Researcher: The antibody covers a helical face and neighbouring loop of a ferritin-like domain-containing protein from Bacillales.

The target is: MALVGELTAIRFYRRLMDMAPNAEHREQIEHAYKDEHKHYRMFAHLYFRLTGRRPDVQPMTVTFATYEEGLKKAFYDEVEAAELYRDTQLLTRSQTIRDIFYEAMTDEMEHAARFSFIYHQL

The starting Fv is: VH: QVQLQQSGAELAKPGASVNLSCKASGYTFTEYNIHWVKQRPGQGLEWIGYIFPADGSTSYNQQFKDKATLTADKSSSTAYMQLSRLTYEDSSVYYCARRDANSIDFDYYFDVWGTGTTVTVSS VL: DVLMTQIPLSLPVSLGDQASISCRSSQNLTKGSVLKELEWYLQKPGQSPKLLIYKISDRFSGVPDRFSGSGSGTDFTLKISRVEAEDLGVYYCFQARHKPRTFGSGTKLEIK

Structure prediction before any mutation:
Amino acid sequence: MALVGELTAIRFYRRLMDMAPNAEHREQIEHAYKDEHKHYRMFAHLYFRLTGRRPDVQPMTVTFATYEEGLKKAFYDEVEAAELYRDTQLLTRSQTIRDIFYEAMTDEMEHAARFSFIYHQL
Amino acid sequence: QVQLQQSGAELAKPGASVNLSCKASGYTFTEYNIHWVKQRPGQGLEWIGYIFPADGSTSYNQQFKDKATLTADKSSSTAYMQLSRLTYEDSSVYYCARRDANSIDFDYYFDVWGTGTTVTVSS
Amino acid sequence: DVLMTQIPLSLPVSLGDQASISCRSSQNLTKGSVLKELEWYLQKPGQSPKLLIYKISDRFSGVPDRFSGSGSGTDFTLKISRVEAEDLGVYYCFQARHKPRTFGSGTKLEIK
Repeated sequence: MALVGELTAIRFYRRLMDMAPNAEHREQIEHAYKDEHKHYRMFAHLYFRLTGRRPDVQPMTVTFATYEEGLKKAFYDEVEAAELYRDTQLLTRSQTIRDIFYEAMTDEMEHAARFSFIYHQL
Repeated sequence: QVQLQQSGAELAKPGASVNLSCKASGYTFTEYNIHWVKQRPGQGLEWIGYIFPADGSTSYNQQFKDKATLTADKSSSTAYMQLSRLTYEDSSVYYCARRDANSIDFDYYFDVWGTGTTVTVSS
Repeated sequence: DVLMTQIPLSLPVSLGDQASISCRSSQNLTKGSVLKELEWYLQKPGQSPKLLIYKISDRFSGVPDRFSGSGSGTDFTLKISRVEAEDLGVYYCFQARHKPRTFGSGTKLEIK
């Protein structure tokens, strides 16, 4: 689930960057875009350590009619992801896994703040 | 084989409208943006805008927002550009080109171009 | 709008020569971004443009290694180490960093 979400977010945020009205919006979205690549690598590495196989997942296409709608959806997706990663962290005693999900959770909270900030400029 | 097939030449009078088509084949139409580019005779290239066929969302060069309207028909894998209120300055070759909307490897470029549609505005 | 200025506008060469084409943007294309949104296209007479270089320096599939791209910030260069007849045409740089996206003024590579 997390791997599909990260690949989906990579594609989604690339589109939002292309539609951004100014450099500030684009730069804020790009920060999240870079972090989603980081998260995918972290989770793919963990998946390989746990299963011995590379992940074979397909991202979903996110649809939205306008930049404003897309940005709002991105905000909600980040809040939901942060909750998912927090809950996942709380289910394990492995410090390695907890550290991975803590980093991802706090990044998703940061992204929600960035998206909320630029949304209110519209 | 990936192709963008553009409609044939258009001859129109000033003030009229024309509808240009760009039919995609050989790939999943909803996974790529379709961009449109104008080239006046003997001149350089101007970016007009694009459409994402999966949801119909568009982005326009501000200079063309009152001139061009982009649409897409998923069932026929065809993108359209309507040029309205034609003037002599709209006489050009118009290209469509695809640009990946779904790459995760930072590989964003125009890899396939249509052959162009010549629009001639003459009284 | 970001102005993309190419120098020279016309570049006469003999086959086998090295050619160098400059592209200068009116705004920075690389600061604060990982995407390197500068590309080079070749348009041969009567044809649609074809991709040569993306991400400033990456050659597109099938493009010979005599083509190389470089640069950062506002200054970018396309080099052809040994010009062949098939390389003749008009070269355009293209930026996708800023809206609207813009092409360079063009450089015609032609035989002396």

What does that surface offer?

Modeller: Mostly charge, including R11, R14, R15, D18, R26 and E30, alongside Y33 and a loop running from T61 to A65. Numbering is sequential along each chain, and residues without a heavy-chain or light-chain label are the target's. Every structure and binding effect here is inferred by computation, not observed.

Researcher: What does heavy-chain N102→L do, in CDR-H3?

Modeller: It is predicted to bind more tightly and becomes the working design. Asparagine hydrogen-bonds to R11 and lies against it. Leucine keeps that packing, has a backbone hydrogen bond to R11 and also reaches T61, so extra nonpolar contact may explain the gain. Elsewhere, the light chain gains backbone hydrogen bonds to K34 and R26, while heavy-chain Y108 loses its bond to Y33.

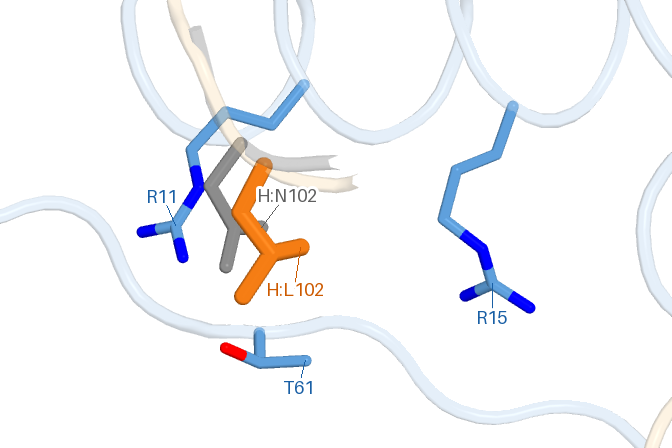
Heavy-chain N102→L, with the old side chain gray, the new one orange and target residues R11, R15 and T61 blue. Throughout, dashed lines are the polar contacts of just the one model drawn; the text goes by what most predictions agree on, which may be fewer bonds.

Researcher: And light-chain R97→L, in CDR-L3?

Modeller: The prediction is essentially unchanged, so the working design stays. Leucine rests against R26, removing a close approach of positive charges. However, this position's backbone hydrogen bond to R26 goes, as does the salt bridge from light-chain E37 to R26. The effects may cancel.

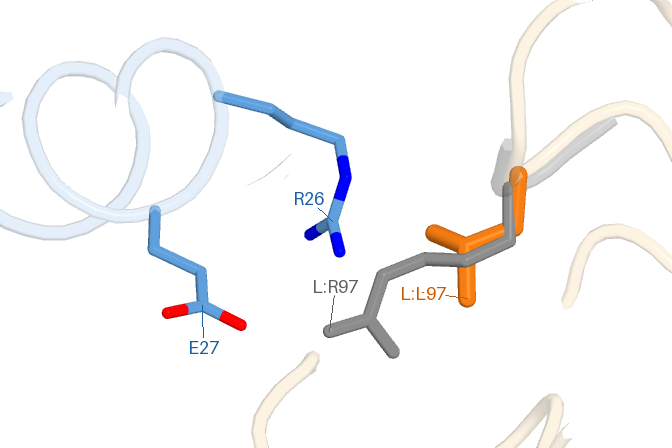
Light-chain R97→L beside target R26 and E27.

Researcher: What about heavy-chain D55→S/L102→S/light-chain L35→F, in CDR-H2, CDR-H3 and CDR-L1?

Modeller: That is a large predicted loss. Serine at heavy-chain 55 gives up the salt bridge to R15 and the packing against F64, and serine at heavy-chain 102 no longer lies against R11 and T61. The phenylalanine extends from R14 to M17, E30 and Y33. The lost contacts plausibly outweigh that reach, but no mutation can be singled out.

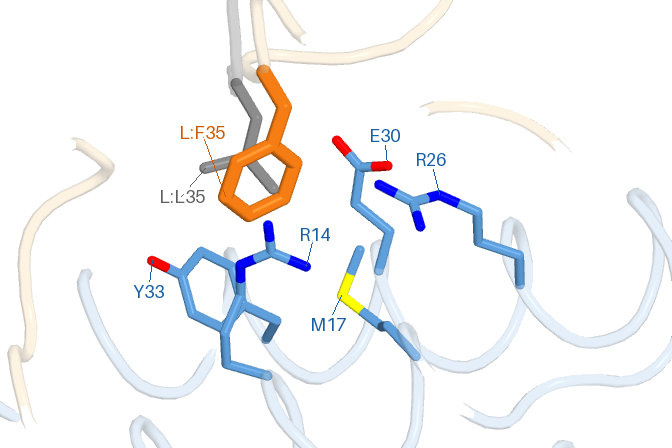
Light-chain L35→F among target R14, M17, R26, E30 and Y33.

Researcher: How does heavy-chain Y108→F fare, in CDR-H3?

Modeller: It comes out ahead in the prediction and is carried forward. Either ring sits against R14, so the contacts do not explain the gain. Since the tyrosine has already lost its bond to Y33, removing its hydroxyl may avoid burying an unpartnered polar group.

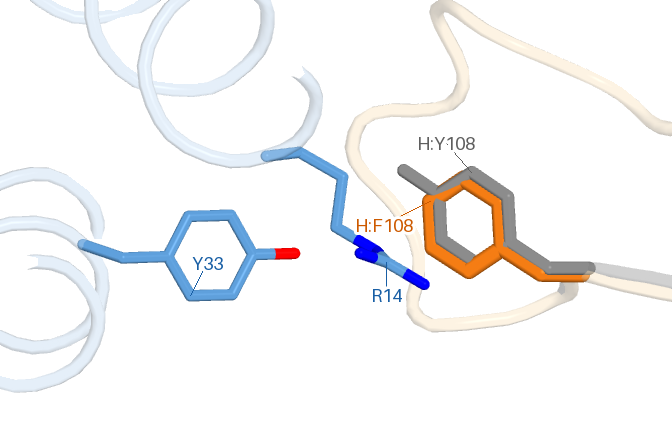
Heavy-chain Y108→F near target R14 and Y33.

Researcher: Take heavy-chain F52→V/S57→D in CDR-H2, with light-chain E37→Q in CDR-L1.

Modeller: The calculation strongly disfavors this, and finds no reliable binding arrangement. In the working design, heavy-chain F52 lies against R15 and T61, heavy-chain S57 hydrogen-bonds to R15, and light-chain E37 forms salt bridges with R14 and R26. Shrinking the ring, charging the serine's position and neutralizing the glutamate could each contribute.

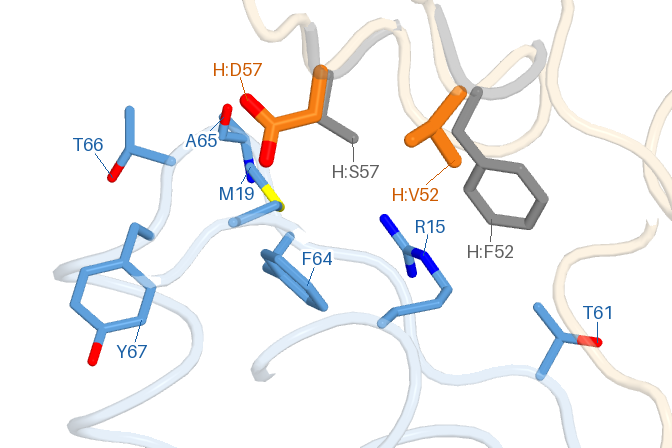
Heavy-chain F52→V/S57→D, laid onto the earlier design's pose near target R15, M19, T61 and F64.

Researcher: What does heavy-chain D55→E do?

Modeller: It is predicted to bind much more weakly, and its placement is uncertain. Aspartate pairs with R15, nestles against T63 and F64, and hydrogen-bonds to the backbone of F64. Glutamate keeps the charge but is longer by a methylene, which suggests that the site needs exact reach as well.

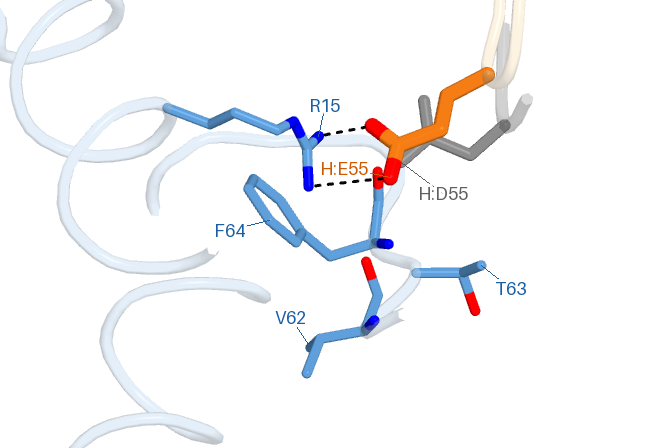
Heavy-chain D55→E beside target R15, V62, T63 and F64.

Researcher: And light-chain R97→L, now with heavy-chain F108 present?

Modeller: Again there is no appreciable predicted change, and it is not kept. Leucine replaces the like-charge approach to R26 with packing, and light-chain L35 picks up M17. Light-chain E37 loses both its salt bridge to R26 and its unfavorable proximity to D18, so this looks like another even exchange.

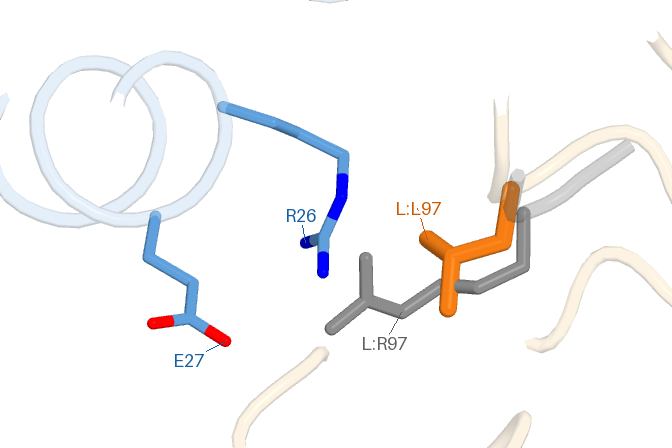
Light-chain R97→L with target R26 and E27.

Researcher: What happens with heavy-chain F52→S/L102→Y/light-chain R97→L?

Modeller: It falls far behind in the prediction, with no dependable model of the complex. Serine removes the ring that covers R15 and T61, and tyrosine may be too bulky where leucine meets R11 and T61. The light-chain mutation is neutral alone, which casts suspicion on the heavy-chain pair without separating them.

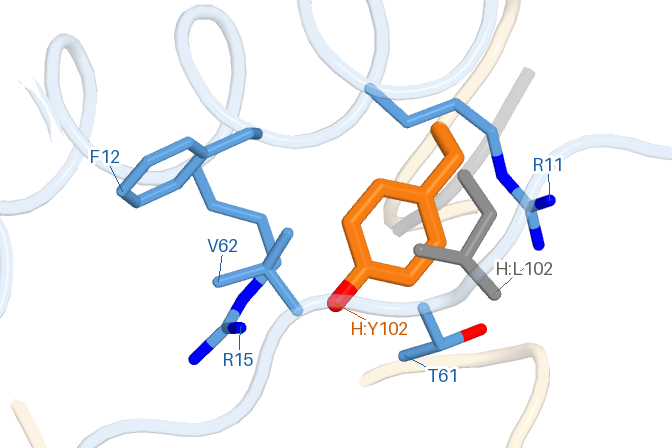
Heavy-chain L102→Y, laid onto the earlier design's pose near target R11, F12, R15, T61 and V62.

Researcher: How about heavy-chain Y50→K, in CDR-H2?

Modeller: That is predicted to destabilize the complex. Tyrosine only grazes R15, D18 and M19, whereas lysine makes a salt bridge with D18. The new contact does not explain the loss. Perhaps it fails to repay the cost of stripping water from a positive charge and placing it near R15.

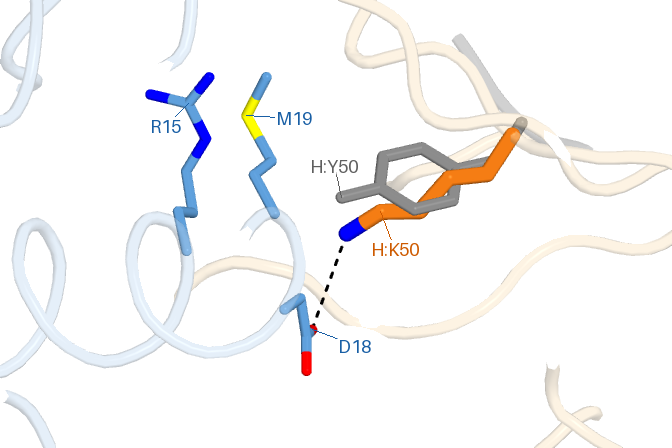
Heavy-chain Y50→K next to target R15, D18 and M19.

Researcher: And heavy-chain D55→Y?

Modeller: The predicted loss is large, and the antibody finds no convincing position. Tyrosine cannot replace the salt bridge to R15, and its ring probably crowds T63 and F64. Together with the glutamate result, this points to a site suited to a short, acidic side chain.

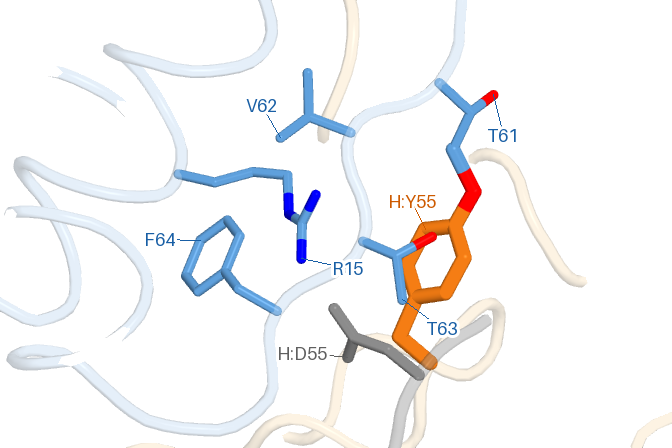
Heavy-chain D55→Y near target R15 and T61 through F64.

Researcher: What does light-chain G32→N do, in CDR-L1?

Modeller: The calculation neither favors nor disfavors it, so glycine stays. Glycine's backbone hydrogen bond to K34 gives way to glancing contact with E27, E30 and K34, while light-chain R97 gains a salt bridge to E27. One polar contact may simply substitute for another.

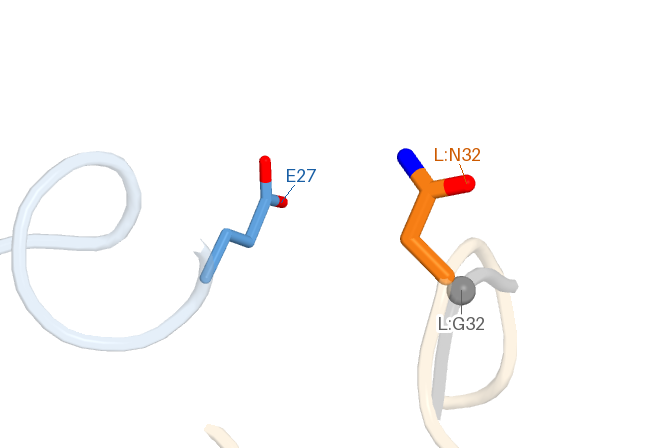
Light-chain G32→N beside target E27.

Researcher: Consider heavy-chain Y50→F/S57→R/F108→Y.

Modeller: This is strongly disfavored by the calculation, and no trustworthy pose emerges. Arginine puts a long, positive side chain where serine hydrogen-bonds to R15, which is a plausible conflict. But the step also undoes the earlier favorable mutation against R14 and removes a hydroxyl from the ring near D18, so the cause is not isolated.

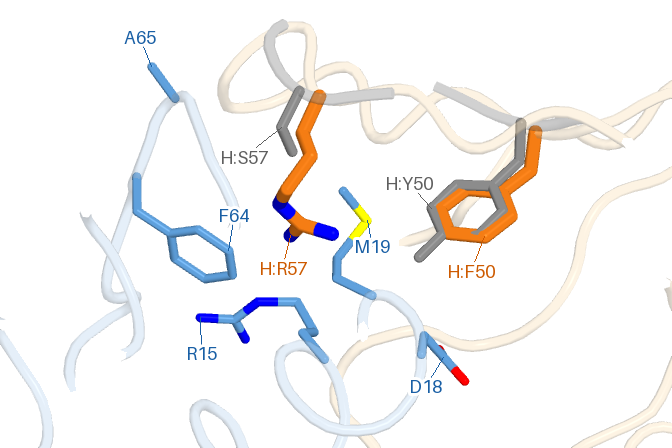
Heavy-chain Y50→F/S57→R near target R15, D18, M19, F64 and A65.

Researcher: What about heavy-chain A101→G/L102→A in CDR-H3, with light-chain L35→F?

Modeller: That is predicted to bind far more weakly, with no well-defined arrangement. Heavy-chain A101 only skims R11 and R15, but glycine could loosen the loop. Alanine at heavy-chain 102 removes most of the side chain that meets R11 and T61, and phenylalanine adds bulk beside R14. Any of these could matter.

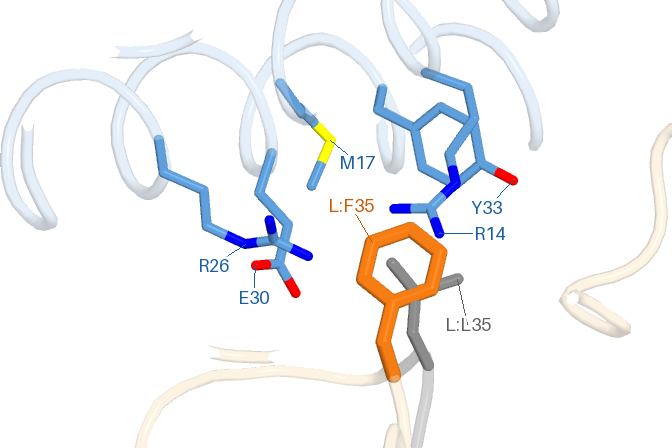
Light-chain L35→F with target R14, M17, R26, E30 and Y33.

Researcher: How does heavy-chain S57→I fare?

Modeller: It comes out far behind in the prediction. Isoleucine reaches M19 and F64 but cannot make serine's hydrogen bond to R15, and the neighbouring heavy-chain D55 loses its packing against F64. Light-chain R101 also comes close to the like charge of R14. A small polar residue seems more useful here than added hydrophobic contact.

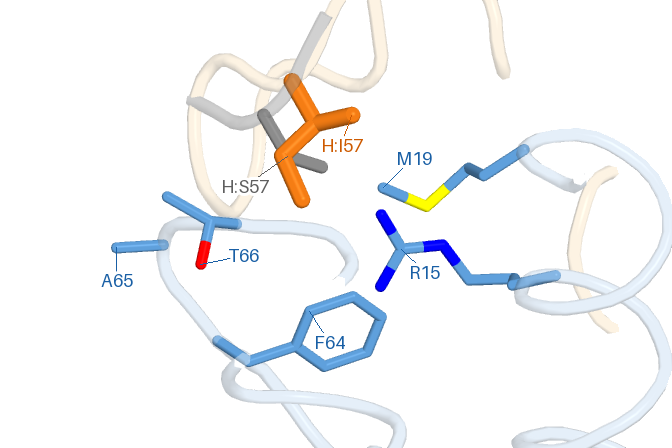
Heavy-chain S57→I among target R15, M19, F64, A65 and T66.

Researcher: And light-chain L35→I?

Modeller: Predicted binding stays about level, and leucine is retained. Isoleucine still lies against R14, and both it and light-chain V34 now touch Y33. Meanwhile heavy-chain I104 loses L7, and light-chain E37 loses its salt bridge to R26. The site appears to tolerate either aliphatic shape.

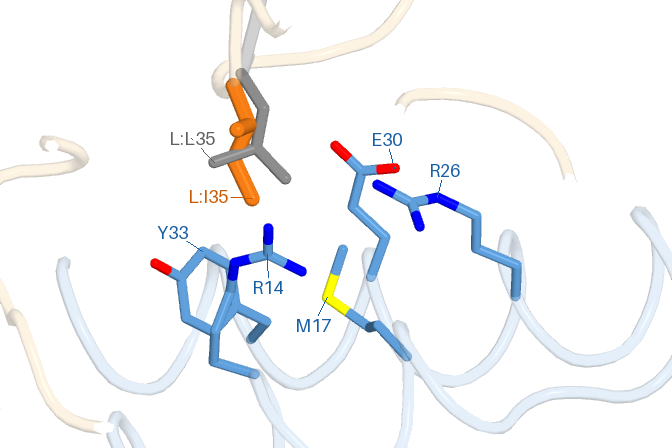
Light-chain L35→I among target R14, M17, R26, E30 and Y33.

Researcher: What happens with heavy-chain F106→N/D107→Y in CDR-H3, together with light-chain R97→L?

Modeller: The set is predicted to stabilize the complex and becomes the working design. Asparagine trades phenylalanine's packing against Y33 and H37 for a hydrogen bond to Y33. Heavy-chain 107 makes no lasting target contact before or after. The leucine lies against R26 with a backbone hydrogen bond, removing the like-charge pairing. Light-chain L35 gains M17, while heavy-chain I104 loses L7 and light-chain G32 loses K34. The leucine is neutral alone, so the heavy-chain mutations probably contribute, but none can be credited individually.

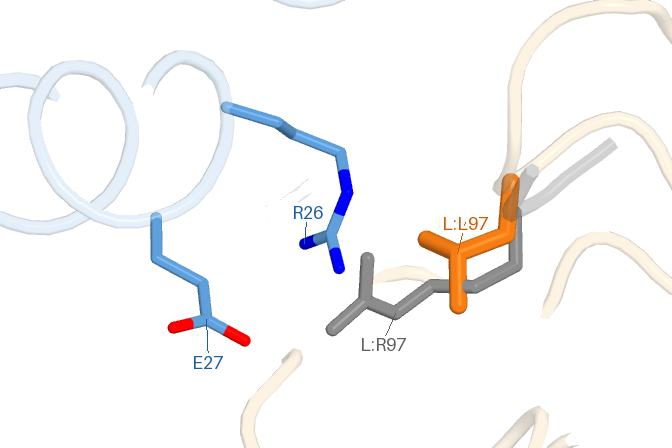
Light-chain R97→L next to target R26 and E27.

Researcher: Which design is best overall?

Modeller: This one, carrying heavy-chain N102→L/F106→N/D107→Y/Y108→F/light-chain R97→L. It shows a large predicted gain over the start, and its interface is modelled with confidence.

Its sequence is: VH: QVQLQQSGAELAKPGASVNLSCKASGYTFTEYNIHWVKQRPGQGLEWIGYIFPADGSTSYNQQFKDKATLTADKSSSTAYMQLSRLTYEDSSVYYCARRDALSIDNYFYFDVWGTGTTVTVSS VL: DVLMTQIPLSLPVSLGDQASISCRSSQNLTKGSVLKELEWYLQKPGQSPKLLIYKISDRFSGVPDRFSGSGSGTDFTLKISRVEAEDLGVYYCFQALHKPRTFGSGTKLEIK

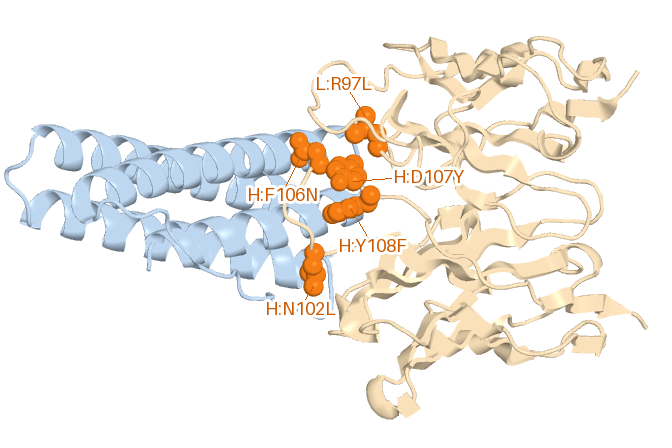
The whole final complex, with the target pale blue, the binder pale orange and side chains that differ from the start as orange spheres.

Researcher: So what does this target want from a binder?

Modeller: The predictions favor a precise fit around R15 and the adjoining loop: a short acid at heavy-chain 55 and a small polar residue at heavy-chain 57. The ring of heavy-chain F52 belongs to that arrangement, though it is never changed alone. They also favor nonpolar side chains along the arginines, with leucine at heavy-chain 102 against R11 and T61, and phenylalanine at heavy-chain 108 against R14.

The best model also pairs light-chain E37 with R14, light-chain R101 with D18, light-chain S33 with E30 and heavy-chain N106 with Y33, though none of these is tested separately. There is some latitude at light-chain 32, 35 and 97. The calculations argue against lengthening heavy-chain 55, putting a bulky hydrophobic residue at heavy-chain 57, or adding lysine at heavy-chain 50 even though it offers a salt bridge.